# Side-chain changes in a minibinder against a MADF domain-containing protein

Target, a MADF domain-containing protein from Acroporidae: MSKPAKKQDGDKPAEKMMFWTERHDTILCREILIHNPFQNKKSSIQRGQVWKNIAERLVTVKEVQFKADLDQRAVRDRYNLLANKLRRKLKDKEKASGIETDMTELEAALEDLIEREDQSDAQHKENQEQNIKKREDREVAEDMRAKSLERLGETQKRKREDIQLSQVKKKRGSAGDAVAF

Starting binder, 68 residues: VEEEEESEEEREEREREFFEEYILLRRPNRRRRREVRAQGSKKAFKNFNKLIRRAIDAFFSIYKLYRR

Folding the sequences together gives this model.
Amino acid sequence: MSKPAKKQDGDKPAEKMMFWTERHDTILCREILIHNPFQNKKSSIQRGQVWKNIAERLVTVKEVQFKADLDQRAVRDRYNLLANKLRRKLKDKEKASGIETDMTELEAALEDLIEREDQSDAQHKENQEQNIKKREDREVAEDMRAKSLERLGETQKRKREDIQLSQVKKKRGSAGDAVAF
Amino acid sequence: VEEEEESEEEREEREREFFEEYILLRRPNRRRRREVRAQGSKKAFKNFNKLIRRAIDAFFSIYKLYRR
């Protein structure tokens, strides 16, 4: 006979997908800790594949029932929800002086995962910025070398000008201004 | 190097035991982290967090050998 549910877009009720208990969340975080998607660059295919592998692993778990068609998106979205809840709780905790003895396995795992995620993403961003700067510095050096070669007949004059400009600007720049990019 | 014939129940029990040890590792470090942060040195806090990261990574390296 005809299928009842036609279409449901833009909905966010977790109840339609799967009911996540604390035990589900704990087991999810165990798998994330083990597989470690955050060793891969953010938005990389490799990180996405790790999330897919986690979903595939979770559907084989016997302790609790995960949805048979659980996919990488559902897994990643649940983690992000849990992580964001903890980030807000930690921000509020700065005022309330937390109780250490209340740390659950889930909370411990999420704190660890948040740190892994943030550290990995910050490191990859820093590496990318340094590579861009090295390329820019290399391009400037190549341009200056090329200009030097083009002016062979003025080697003495150019050399004197470069030294004079360098001594005036670089000495003052180093001493008076911290241009340390 | 390996042990076969592991049932799903044995795997789940071993995993439960491993993560019980994980909690024992994490709880003291959370309190110590708070103490180090309270000292006010950003460098000391960064170094402490780095040491904890390395200890946790080593702990999971053992588990990966264990789990395959």

On the target, the site includes a hydrophobic patch at Leu33 and Ile34, a loop from Val61 to Glu63, and an acidic helix bearing Glu105, Glu111, Asp112 and Glu115, preceded by Met103. The binder faces it with two helices. All structures and outcomes here are computed predictions, not experimental measurements.

## Around the target's Ile34, Glu63 and Met103

The first variant changes glutamate 12 to valine and arginine 67 to glutamate, and is predicted to match the starting design. Binder Glu12 loses its backbone hydrogen bonds to target Lys62 and Glu63, and position 67 its salt bridge to target Glu31. Both positions also sat near like charges, so relieved repulsion may offset the losses. Neither change is kept.

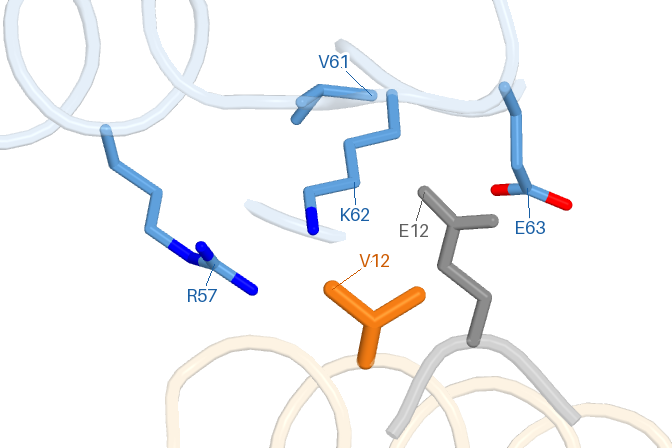
Glutamate 12 to valine near target Arg57, Val61, Lys62 and Glu63, with the old side chain gray, the new one orange and target residues blue. The close-ups each come from a single predicted structure, whose polar contacts are dashed; the text goes by what most predictions agree on, which may be fewer bonds.

With the change of glutamine for glutamate at position 15, the predicted interaction is reinforced. Binder Glu15 lay near the like-charged target Glu31. The neutral amide hydrogen-bonds to that residue and rests against target Arg30 and Ile34, so removing repulsion probably helps. This becomes the best design so far.

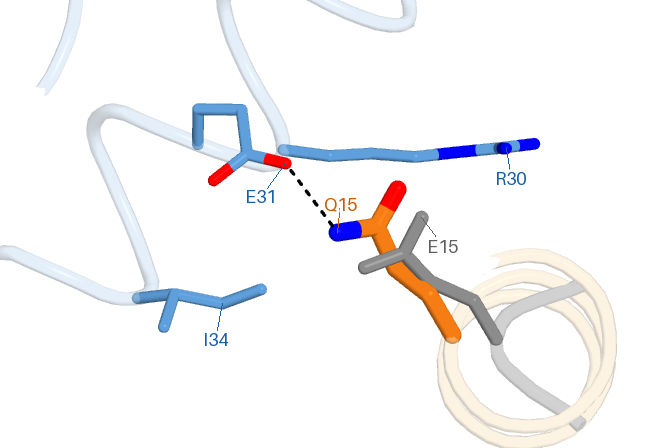
Glutamate 15 to glutamine beside target Arg30, Glu31 and Ile34.

Changing arginine 27 to lysine gives a predicted loss of affinity and is not kept. Lysine still lies against target Met103 but lacks arginine's hydrogen bond to its backbone. The pose also shifts, drawing binder Arg11 away from target Arg57, so the cause may extend beyond one bond.

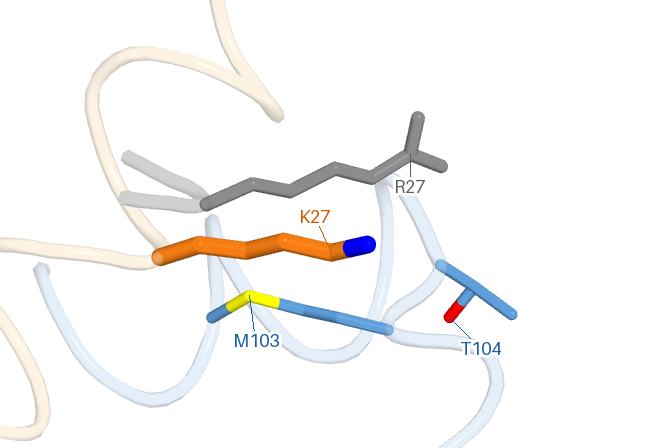
Arginine 27 to lysine beside target Met103 and Thr104.

The variant combining arginine 26 to methionine with phenylalanine 60 to leucine is predicted to underperform the best design so far. Methionine touches target Ala108 and Asp112 but loses the hydrogen bond to the Ala108 backbone, while leucine retains contact with target Leu33. Removing a positive charge beside the acidic helix is a plausible cost, though the smaller leucine could contribute.

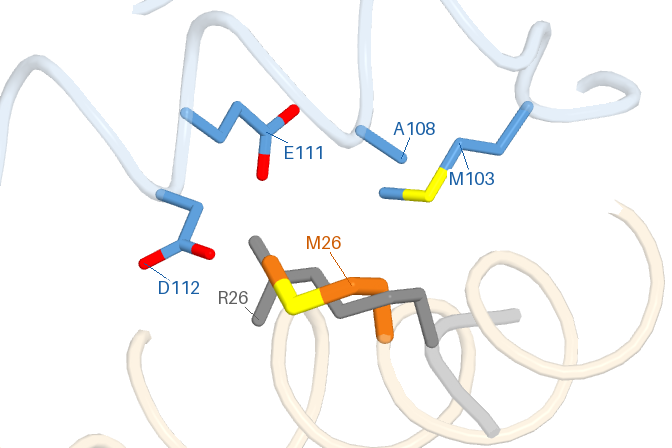
Arginine 26 to methionine near target Met103, Ala108, Glu111 and Asp112.

With arginine 16 to glutamate and arginine 34 to lysine, the modelled interaction is undermined. Binder position 16 trades a salt bridge with target Glu63 for bridges with target Arg23 and Arg30, leaving a like charge near Glu63. Binder Lys34 preserves the bridge to target Glu100. These mixed effects do not clearly explain the result.

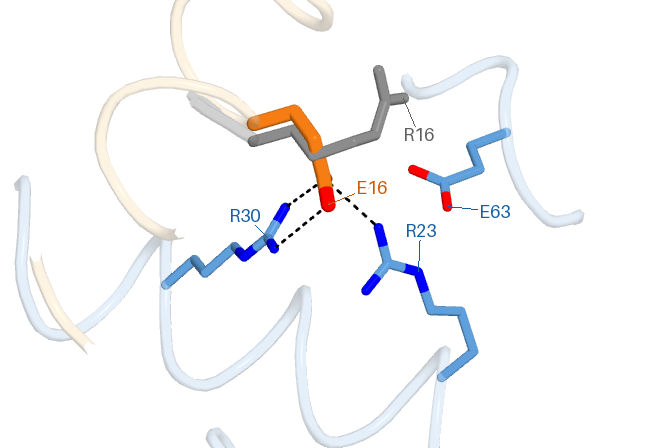
Arginine 16 to glutamate among target Arg23, Arg30 and Glu63.

Changing glutamate 12 to serine and arginine 30 to glycine brings a large predicted loss of affinity. Serine hydrogen-bonds to target Arg23 instead of the Lys62 and Glu63 backbone, and the pose moves. Glycine gives up contact with target Glu100 and Met103 and a salt bridge to Glu111, and it tends to destabilize helices. Since valine was tolerated at position 12, glycine is the likelier cause, although it is not isolated.

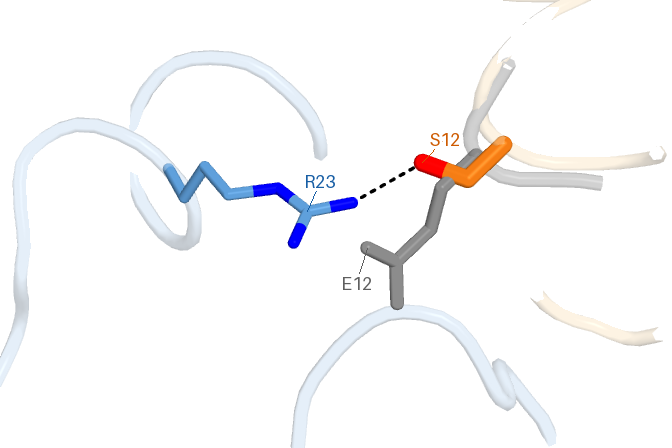
Glutamate 12 to serine near target Arg23, with the old binder laid onto the new pose.

## The binder's periphery and the target's acidic helix

The variant carrying proline 28 to glutamate and leucine 65 to lysine is predicted to outperform the best design so far, and both changes are carried forward. Neither position contacts the target steadily, before or after. The pose shifts, however, bringing binder Tyr22 against target Glu105 and Ala109 while binder Glu8 and Arg11 lose contacts. Replacing a helical proline or an outlying hydrophobic residue may improve the scaffold, but their contributions cannot be separated.

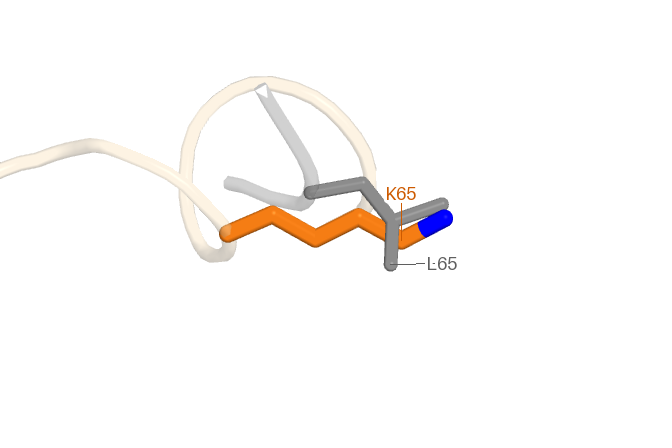
Leucine 65 to lysine, with the old binder laid onto the new pose and no target residue close enough to draw.

With glutamate 12 to arginine and tyrosine 22 to phenylalanine, the predicted interaction weakens. Binder position 12, now without steady contacts, gains one with target Glu63. Phenylalanine still lies against target Ala108 and Ala109 but lacks tyrosine's hydrogen bonds to their backbone and to Asp112. This variant alone cannot show which change matters.

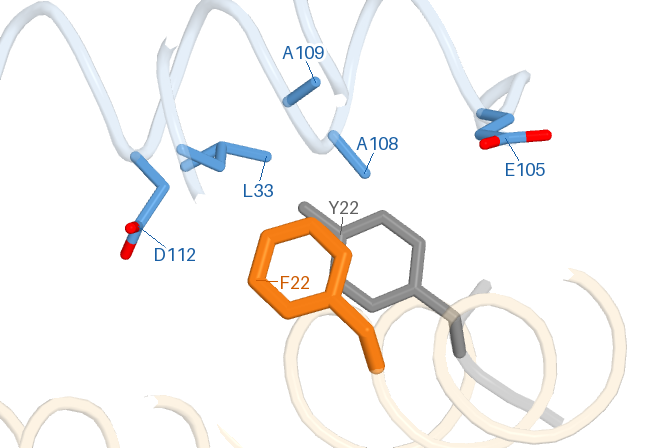
Tyrosine 22 to phenylalanine among target Leu33, Glu105, Ala108, Ala109 and Asp112.

Changing only arginine 34 to lysine leaves predicted affinity about level and is not kept. Neither side chain holds a steady target contact in this design, which probably makes the conservative exchange unimportant.

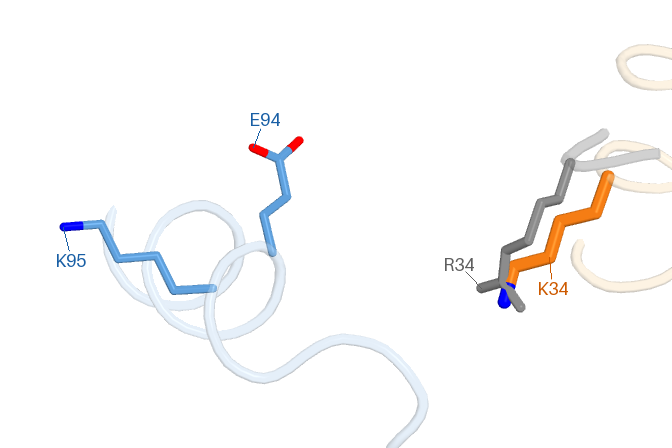
Arginine 34 to lysine near target Glu94 and Lys95.

The variant pairing arginine 16 to glutamate with asparagine 29 to histidine is predicted to match the best design so far, which is retained. Binder Glu16 again bridges to target Arg23 and Arg30 while sitting near Glu63, but this time the arginine it replaces had no steady contact to lose. Position 29 stays off the interface. The pose shifts, and new salt bridges from binder Glu8 and Arg11 may balance contacts lost by Tyr22.

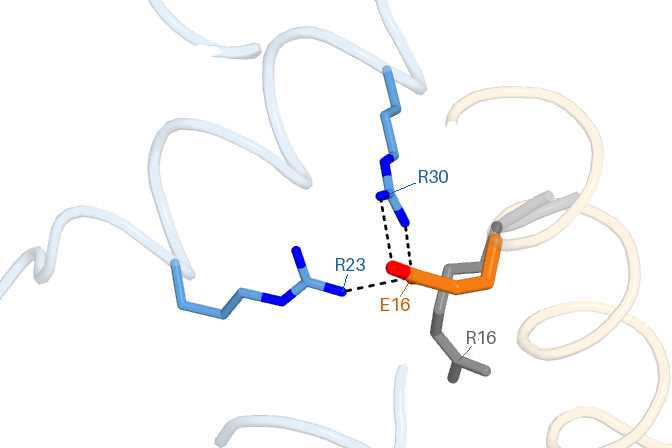
Arginine 16 to glutamate near target Arg23 and Arg30, with the old binder laid onto the new pose.

With arginine 26 to methionine and arginine 27 to lysine, the computed interaction is undermined. Binder Arg26 now forms salt bridges with target Glu111, Asp112 and Glu115, whereas methionine only touches Ala108. Lysine rests on target Met103, which Arg27 merely grazed. The lost charge pairing is a likely cost, but Lys27 was also unfavorable by itself.

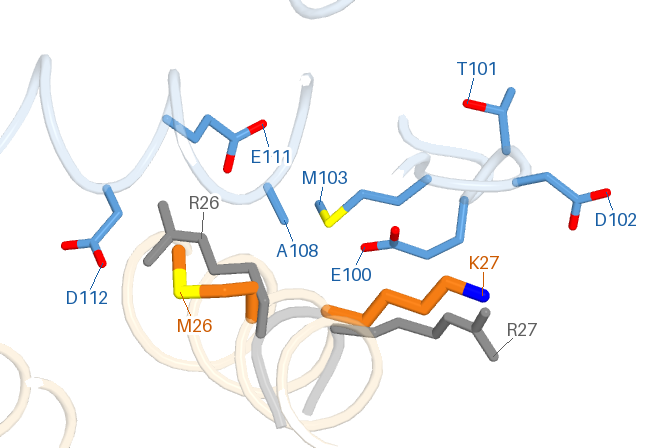
Arginine 26 to methionine and arginine 27 to lysine beside target Glu100, Thr101, Asp102, Met103, Ala108, Glu111 and Asp112.

Changing serine 41 to aspartate gives roughly equal predicted affinity and is not kept. This binder loop position has no steady target contact in either form. The pose shifts, again exchanging Tyr22 contacts for salt bridges from binder Glu8 and Arg11, which suggests two comparable ways of seating the helix.

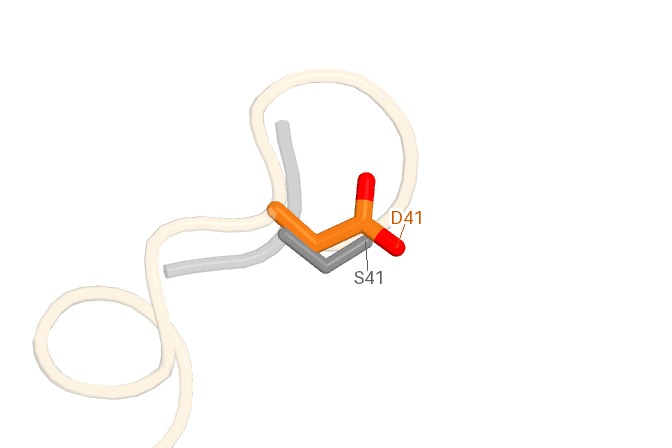
Serine 41 to aspartate, with the old binder laid onto the new pose and no target residue close enough to draw.

The variant with arginine 26 to leucine and arginine 53 to glutamate is predicted to fall far below the best design so far. Leucine touches target Ala108, Ala109 and Asp112 but cannot form salt bridges, and the pose moves. Binder Glu53 turns a repulsion with target Arg116 into a salt bridge, which is not enough. Both changes remove positive charge facing an acidic helix, a plausible shared cause.

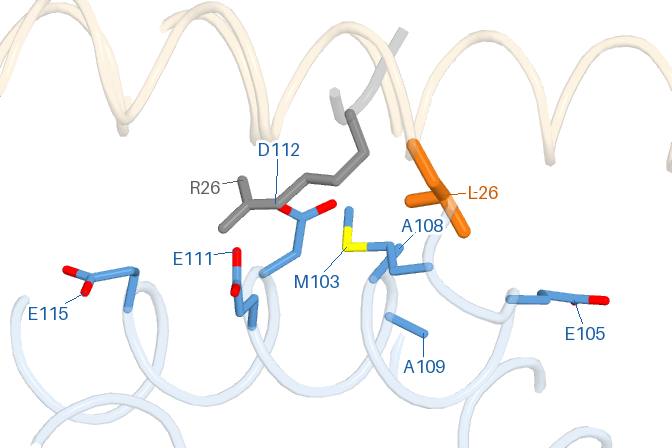
Arginine 26 to leucine among target Met103, Glu105, Ala108, Ala109, Glu111, Asp112 and Glu115.

## Aromatic side chains along the binder's first helix

With tyrosine 22 to phenylalanine alone, the predicted interaction is essentially undisturbed, and tyrosine stays. The hydrogen bonds disappear, but the ring lies against target Leu33, Ala108, Ala109 and Asp112 in a shifted pose. The hydroxyl therefore seems dispensable, and the earlier paired loss more likely reflects binder Arg12 or the combination.

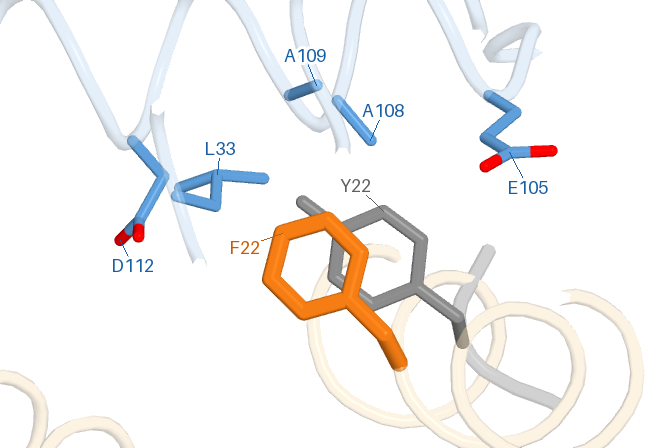
Tyrosine 22 to phenylalanine beside target Leu33, Glu105, Ala108, Ala109 and Asp112.

Changing glutamine 15 to tyrosine and arginine 27 to phenylalanine gives a predicted loss of affinity. Binder Gln15 had come to hydrogen-bond with target Glu63; tyrosine instead bonds to Glu31 and lies against target Arg30 and Ile34. Phenylalanine settles on target Met103. The larger rings may displace the helix, since the pose shifts and binder Tyr22 and Ile23 lose contact with target Glu105 and Thr104, respectively.

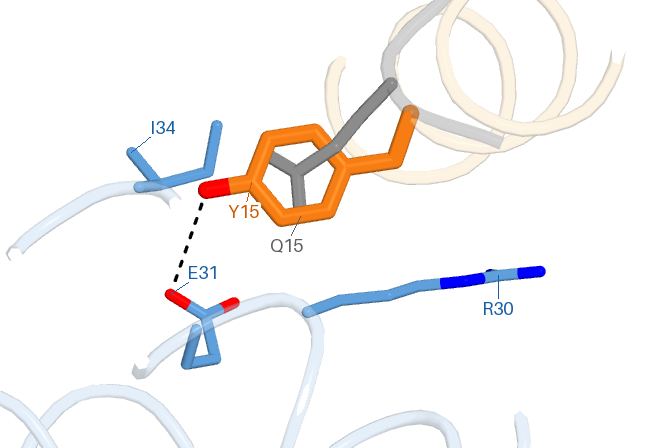
Glutamine 15 to tyrosine near target Arg30, Glu31 and Ile34, with the old binder laid onto the new pose.

## The resulting interface

The best design overall carries glutamate 15 to glutamine, proline 28 to glutamate and leucine 65 to lysine. It is predicted to bind far better than the start, with a confidently modelled interface.

Its sequence: VEEEEESEEEREERQREFFEEYILLRRENRRRRREVRAQGSKKAFKNFNKLIRRAIDAFFSIYKKYRR

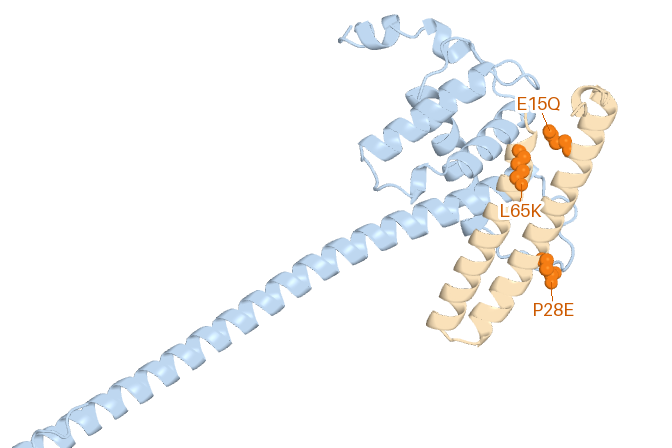
The whole final complex, with the target pale blue, the binder pale orange and side chains that differ from the start as orange spheres.

The predictions favor positive side chains facing the target's acidic helix. Binder Arg26 pairs with target Glu111, Asp112 and Glu115, supported by binder Arg30 and Arg33, while binder Asp57 meets target Arg116. Between these charges and the hydrophobic patch, position 22 suits an aromatic ring, either tyrosine or phenylalanine. Binder Phe19 and Ile23 flank it against target Glu105, and binder Phe60 and Tyr63 cover the patch at target Leu33 and Ile34.

The predictions also favor neutral glutamine over glutamate at binder position 15, near the target's acidic side chains, and the pairing of Glu28 and Lys65 away from the interface. They disfavor lysine in place of binder Arg27 and, on evidence from paired changes only, hydrophobic residues at binder positions 26 and 27 or glycine at 30.